The target is a methyl-accepting chemotaxis protein, possibly just one domain of it.

Target sequence: MASISRVKERAEEQSSAMSDDQQSAIRMLANDLHRLNQSVMKAVDAGVSVELVRSARHHSEGNWGDLMIPVIVTQSR

Starting nanobody (VHH), numbered sequentially rather than by an antibody scheme: QVQLQESGGGLVQPGGSLRLSCAASGSVKGILELGWYRQTPGNQRELVATIDKDGRANYADSLKGRFTISRENAENTVYLQMNSLKPEDTAIYYCKYLLRYSEYVLIAYWGQGTQVTVSS

Computed backbone of the complex, before any changes:
């Protein structure tokens, strides 16, 4: 049985901070989303209606994320 | 350019049947899914039925068993057979063609809608 001190130390490591790779991925995601939103607004300003829909869900080692695909929406007549 | 033309709507008594048709003209390539949706004033369009490129149909749970979606590939036409119609089925019915626009982009074409009214 692991000692209480060792168990507490491991839990604190897991909860204390994200790794540099995790932080970099989150920042890249935020920046890319901002650029995507700008592109959607530009498309709308140019007269194109767009929906972003989930095309799939990526899974890896107990984590997941939604993958999106743009759908151009045309008006009838 | 794809243009959609719905037909087959109208006034029908409760318990009656209607068959909606939606014909596509123009360059129709890369069909992923065809569908029917309906809308009442002040509400969002709701799914009625879809049929994918492999012929698999999906229905809204409340409509299962009363409505049947089918397609005619040679004429680029999708149908909705509506049986045992109820007043709550009164709505504007829209067809939708979902196509692949490019490797990473889809395109949805909507028809203009056809009115279905179920009343005594």
């Amino acid at each position: 049985m692991a000692s209480i001190s060792r168990v507490k130390e491991r839990a604190e490591e897991q909860s204390s901070a994200m790794s540099d790779d995790q932080q970099s991925a989150i920042r890249m995601l935020a920046n890319d989303l901002h650029r995507l939103n700008q592109s959607v607004m530009k498309a709308v300003d140019a007269g194109v209606s767009v929906e972003l829909v989930r095309s799939a869900r990526h899974h890896s080692e107990g984590n997941w994320g939604d993958l999106m695909i743009p759908v151009i929406v045309t008006q009838s007549r | 350019q794809v243009q959609l033309q719905e037909s087959g709507g109208g006034l029908v008594q409760p318990g009656g049947s209607l068959r909606l048709s939606c014909a596509a003209s123009g360059s129709v390539k890369g069909i992923l899914e065809l569908g029917w949706y309906r809308q009442t004033p002040g509400n969002q369009r709701e799914l009625v039925a879809t049929i994918d490129k492999d012929g698999r149909a999906n229905y809204a749970d409340s409509l299962k068993g009363r409505f049947t979606i089918s397609r005619e590939n040679a004429e680029n036409t999708v149908y909705l057979q509506m049986n045992s119609l109820k007043p709550e089925d009164t709505a504007i019915y829209y067809c939708k063609y979902l196509l692949r626009y490019s490797e990473y982009v889809l395109i949805a074409y909507w028809g203009q809608g056809t009115q279905v009214t179920v009343s005594s």

All structures and changes in binding described here are computed predictions, not measurements.

## Design 1: R100G+V105I

R100G+V105I makes predicted binding far weaker than that of the parent sequence, meaning the best design so far, here the starting nanobody. In the parent's CDR3, R100 only grazes the target's I69, while V105 rests against the target's P70 and I72. The variant cannot be placed on the target with confidence. Glycine may loosen the loop, or isoleucine may crowd the site, but the two effects cannot be separated. Neither substitution is kept.

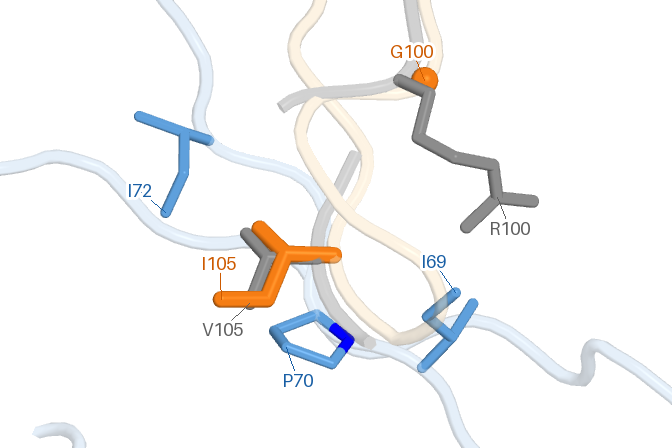
R100G+V105I near target I69, P70 and I72, with old side chains in gray, new ones in orange and target residues in blue. Here and below, any dashes link polar atoms that lie close in one sampled model; the text counts only contacts that most of the models share.

## Design 2: Y101R

Given Y101R, the model expects essentially unaltered binding. The tyrosine, also in CDR3, lies against the target's I72, whereas arginine finds no lasting contact. Losing this hydrophobic contact at no apparent cost suggests that it contributes little in the starting nanobody. The parent sequence keeps Y101.

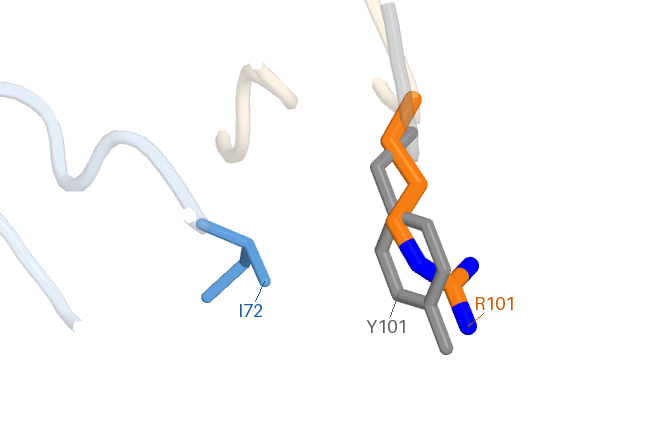
Y101R beside target I72.

## Design 3: L106W

The L106W variant gains predicted affinity. This CDR3 leucine forms backbone hydrogen bonds with the target's P70 and I72, and its side chain sits on I69 and V71. Tryptophan preserves all of this and also reaches V53 and S55, on another target strand. The broad indole ring probably helps by covering a largely nonpolar patch that leucine only partly spans. L106W joins the parent sequence.

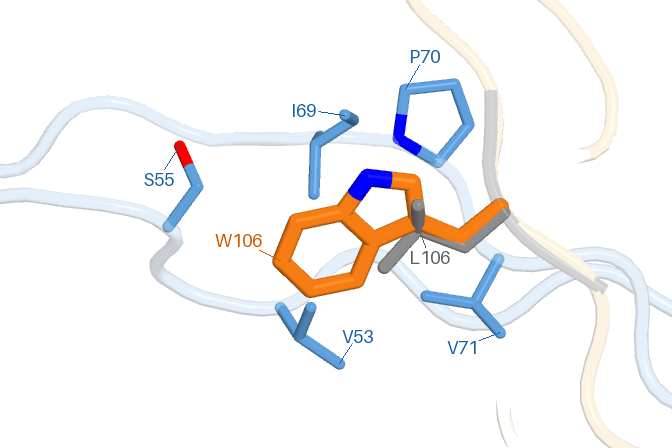
L106W with target V53, S55, I69, P70 and V71.

## Design 4: I107L

If I107L is made, the nanobody is predicted to bind the target less well. Isoleucine at this CDR3 position touches both I72 and T74 of the target. Leucine keeps only I72, and the binder's Y101 also loses its contact with that residue. The two side chains are isomers, so shape is the likely cause: moving the branch one carbon outward seems to leave T74 uncovered. The substitution is dropped.

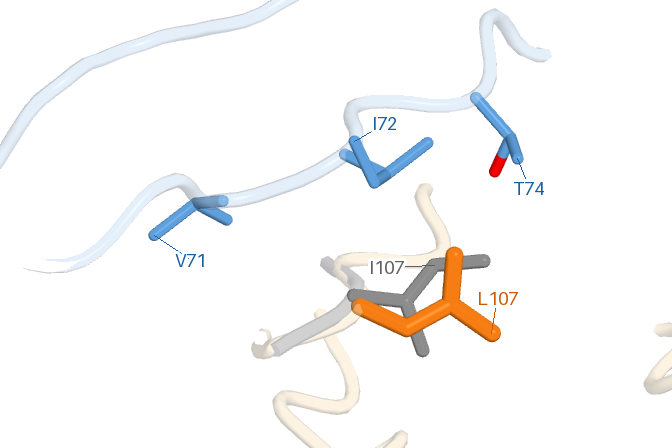
I107L with target V71, I72 and T74.

## Design 5: Y101I+V105S

Y101I+V105S makes modelled binding much weaker. In the parent sequence both residues lean on the target's I72, and V105 also meets P70, but the variant yields no reliable bound structure. A small polar serine would be a poor partner for those nonpolar residues, and the earlier tolerance of Y101R casts some suspicion on V105S. However, isoleucine could cause its own trouble at 101, and neither substitution is tested alone. Both are discarded.

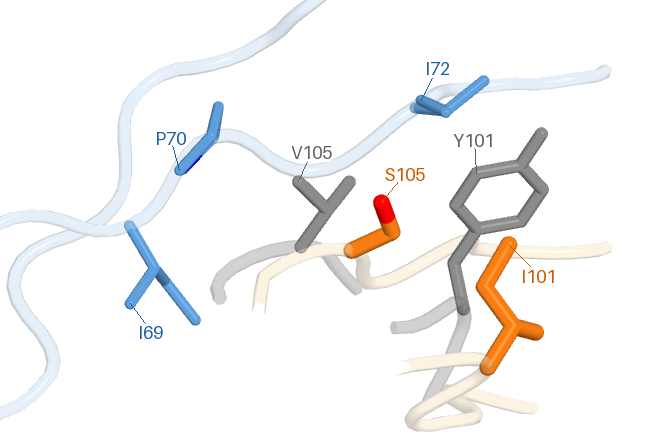
Y101I+V105S near target I69, P70 and I72.

## Design 6: W106N

Given W106N, the model expects greatly diminished binding. Asparagine keeps the backbone hydrogen bonds to the target's P70 and I72 and still touches V71, but it gives up V53, S55 and I69. Backbone pairing alone thus appears insufficient. Together with L106W, this suggests that the position rewards broad hydrophobic coverage, which a short amide cannot supply. W106 stays.

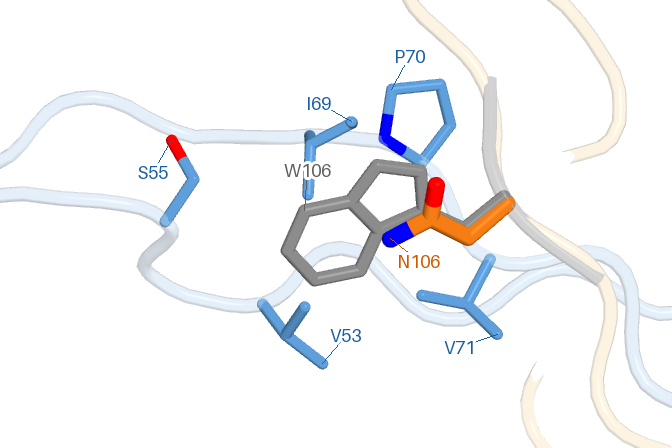
W106N with target V53, S55, I69, P70 and V71.

## Design 7: I107F

The I107F variant roughly keeps its predicted affinity. Like isoleucine, phenylalanine contacts both I72 and T74 of the target. Elsewhere, the binder's Y101 slips off I72 and its V105 off P70. Since I107L also loses the Y101 contact yet fares worse, reaching T74 may be what distinguishes the two. The ring offers no net gain, and the parent sequence is unchanged.

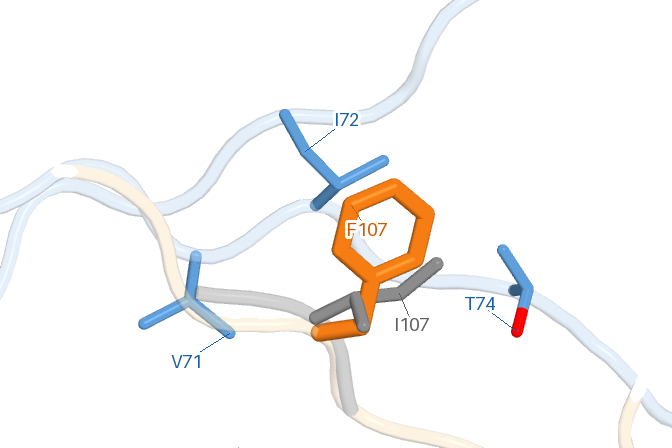
I107F with target V71, I72 and T74.

## Design 8: I107H

If I107H is made, the nanobody is expected to bind better. Histidine still lies against the target's I72, and it replaces the packing against T74 with a hydrogen bond. The binder's framework residue W110 gains contact with the target's Q75, while A108 loses one hydrogen bond to T74 but retains its backbone pairing. An imidazole plausibly suits this spot because it offers a flat face to the isoleucine and a polar nitrogen to the threonine. I107H is carried forward alongside L106W.

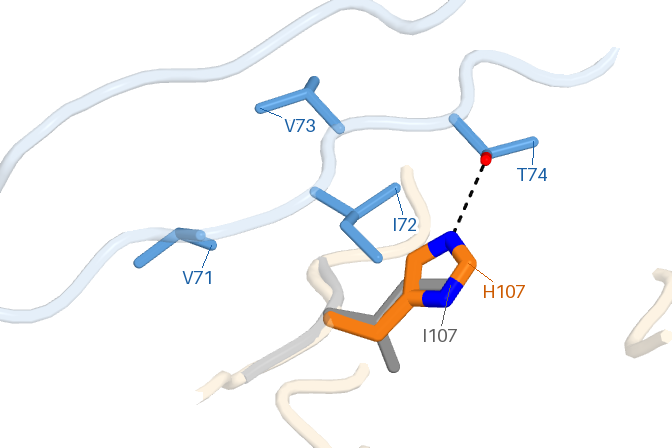
I107H with target V71, I72, V73 and T74.

## Design 9: V105Y+W106F

V105Y+W106F makes predicted binding far weaker. Tyrosine at 105 touches the target's P70 and I72, as valine does. Phenylalanine at 106 keeps the backbone bonds and the contacts with I69 and V71, but falls short of V53 and S55. The binder's Y101 also leaves I72. Reduced coverage at 106 fits the earlier results, though the bulkier residue at 105 may share the blame. Neither is retained.

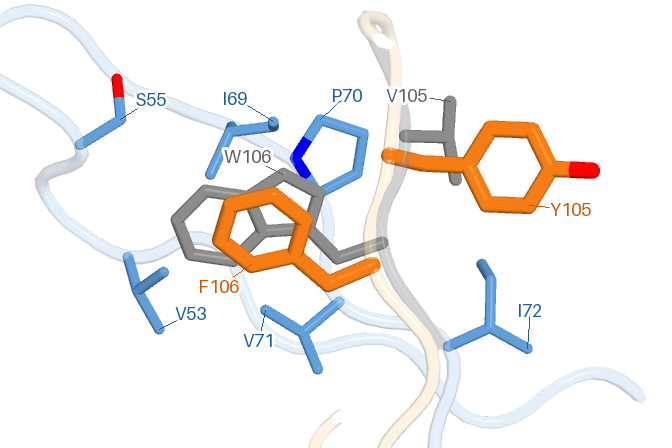
V105Y+W106F with target V53, S55, I69, P70, V71 and I72.

## Design 10: K29T

Given K29T, the model expects about the same binding. Position 29 lies in CDR1, where neither lysine nor threonine engages the target consistently. Removing a positive charge away from the interface appears to matter little, and the parent sequence keeps K29.

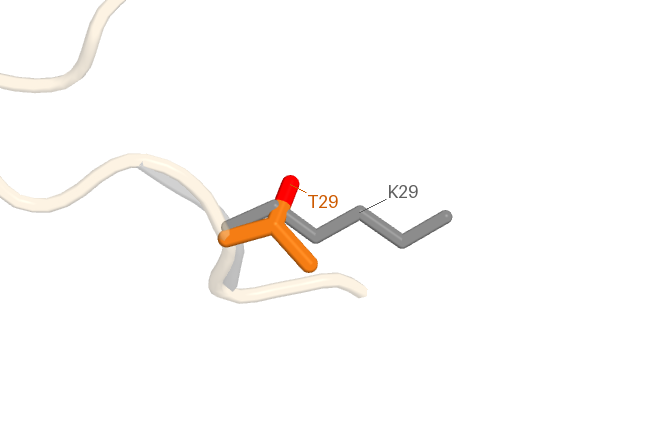
K29T, with no target residue close enough to be drawn.

## Design 11: L34I

The L34I variant holds its predicted affinity about level. This CDR1 position has no persistent target contact with either side chain. The binder's framework residue Q112 picks up a contact with the target's S76, but without evident benefit. The substitution is not adopted.

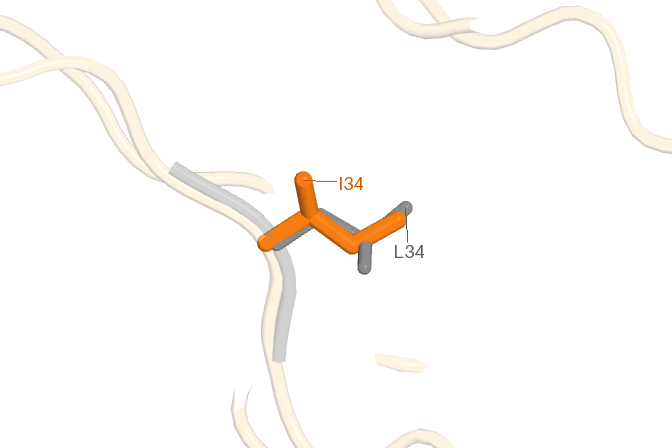
L34I, with no target residue near enough to be shown.

## Design 12: L98F

If L98F is made, the nanobody is predicted to bind far worse. L98, in CDR3, only brushes the target's V71, and phenylalanine makes fuller contact with it. However, the binder's V105 loses both P70 and I72, and Y101 loses I72. The larger ring may shift the loop, gaining a local contact at the expense of packing further along. L98 remains.

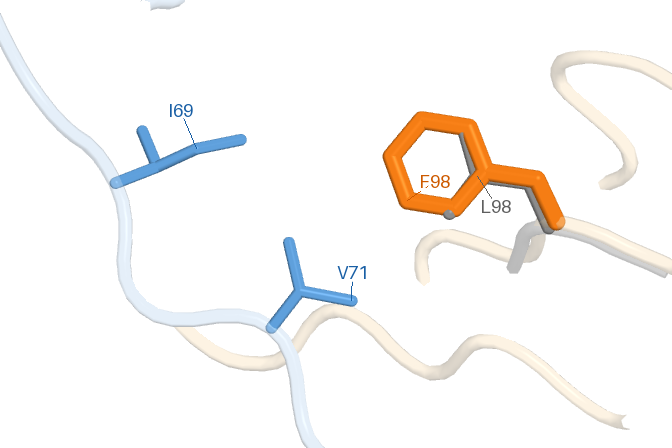
L98F with target I69 and V71.

## Design 13: W106Y+A108F

W106Y+A108F makes modelled binding much weaker. In the parent sequence, W106 covers the target's V53, S55, I69 and V71, while A108 in CDR3 pairs its backbone with I72 and T74. The variant has no dependable predicted placement, so its contacts cannot be compared. Tyrosine may cover less than tryptophan, and phenylalanine may not fit where a methyl group sits, but neither explanation is isolated. Both substitutions are set aside.

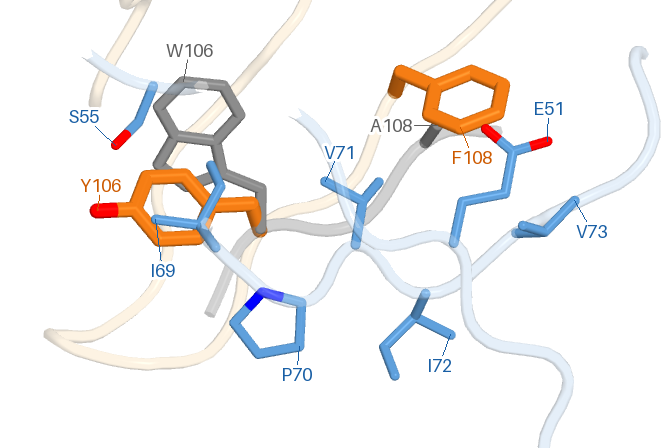
W106Y+A108F with target E51, S55, I69, P70, V71, I72 and V73.

## Design 14: Y104M+Y109Q

Given Y104M+Y109Q, the model expects improved binding. Both positions are in CDR3. At 104, methionine skims the target's I69 and P70 as lightly as tyrosine does. At 109, glutamine keeps the tyrosine's packing against T74 and adds hydrogen bonds to T74 and S76. A flexible amide is a natural partner for these hydroxyl-bearing residues, which offers a plausible explanation, although the gain can be credited only to the pair. Both enter the parent sequence.

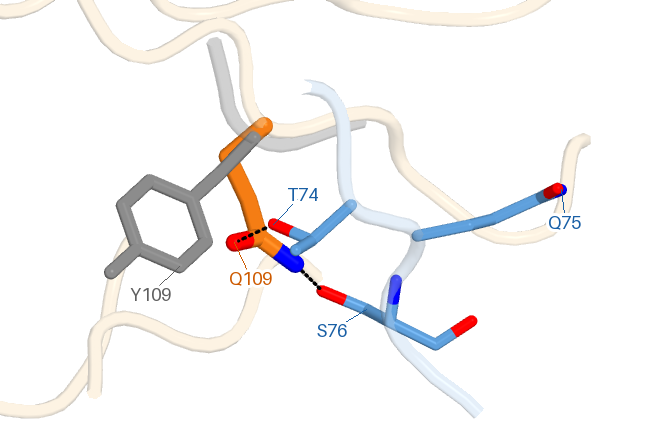
Y109Q with target T74, Q75 and S76.

## Design 15: A108G

The A108G variant loses a great deal of predicted affinity. Glycine makes the same backbone hydrogen bonds to the target's I72 and T74 as alanine, so the contacts do not explain the drop. One possibility is that glycine's flexibility makes the paired strand less stable. A108 is retained.

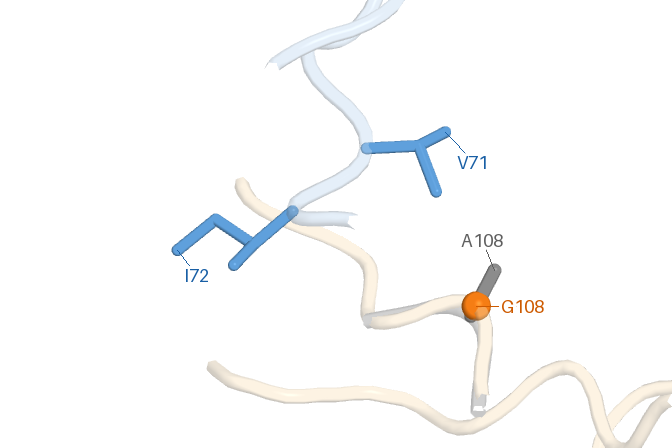
A108G with target V71 and I72.

## Design 16: L98A

If L98A is made, the nanobody is expected to bind much less well. Alanine loses the leucine's slight contact with the target's V71. Elsewhere, the binder's L4 loses a backbone hydrogen bond to S76 and Y101 loses I72, while its R45 gains a hydrogen bond to Q75. Since both a larger and a smaller residue disturb contacts beyond this position, L98 probably acts as a spacer that holds CDR3 in place. The substitution is rejected.

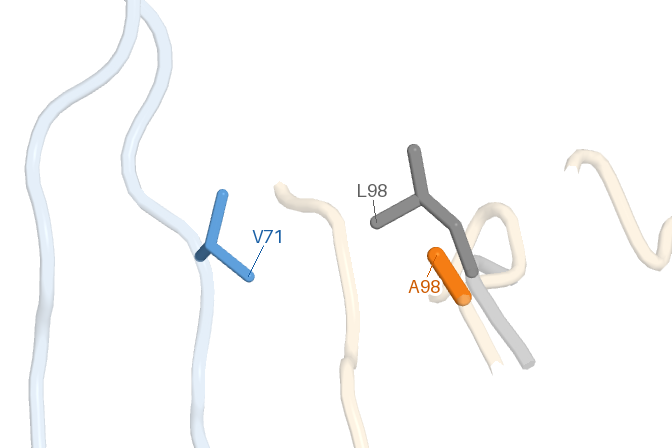
L98A beside target V71.

## The resulting sequence

The best design overall is design 14, which carries Y104M+L106W+I107H+Y109Q. Its modelled interface is confident, and it is predicted to bind far better than the starting nanobody.

Final sequence: QVQLQESGGGLVQPGGSLRLSCAASGSVKGILELGWYRQTPGNQRELVATIDKDGRANYADSLKGRFTISRENAENTVYLQMNSLKPEDTAIYYCKYLLRYSEMVWHAQWGQGTQVTVSS

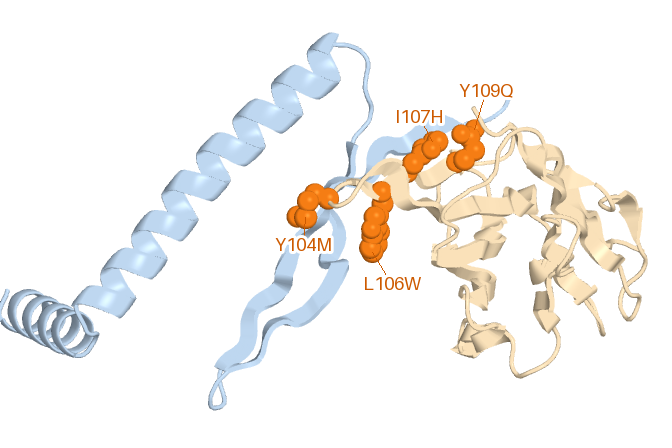
The final complex, with the target in pale blue, the binder in pale orange and the side chains that differ from the start as orange spheres.

## What this target wants

The predictions favor a binder that pairs its backbone with the target from P70 to S76, here through W106, A108 and W110. The binder's framework extends the interface, with Q3, L4, G111 and Q112 meeting the target's Q75 to R77.

Side chains do best when they follow the target's shift from nonpolar to polar along this stretch. At binder position 106, the predictions favor tryptophan, which spans V53, S55, I69 and V71. At 107 they favor histidine, which lies on I72 and hydrogen bonds to T74. Glutamine at 109 complements T74 and S76, though it is tested only together with M104.

Leucine at 98 and alanine at 108 are worth preserving despite their modest side-chain contacts. Valine is the safest choice at 105, since every design replacing it fares far worse, although always with a second substitution. The predictions argue against a small polar residue at 106, leucine at 107, glycine at 108 and either a much larger or a much smaller residue at 98. The single substitutions tried at 29, 34 and 101 make little predicted difference.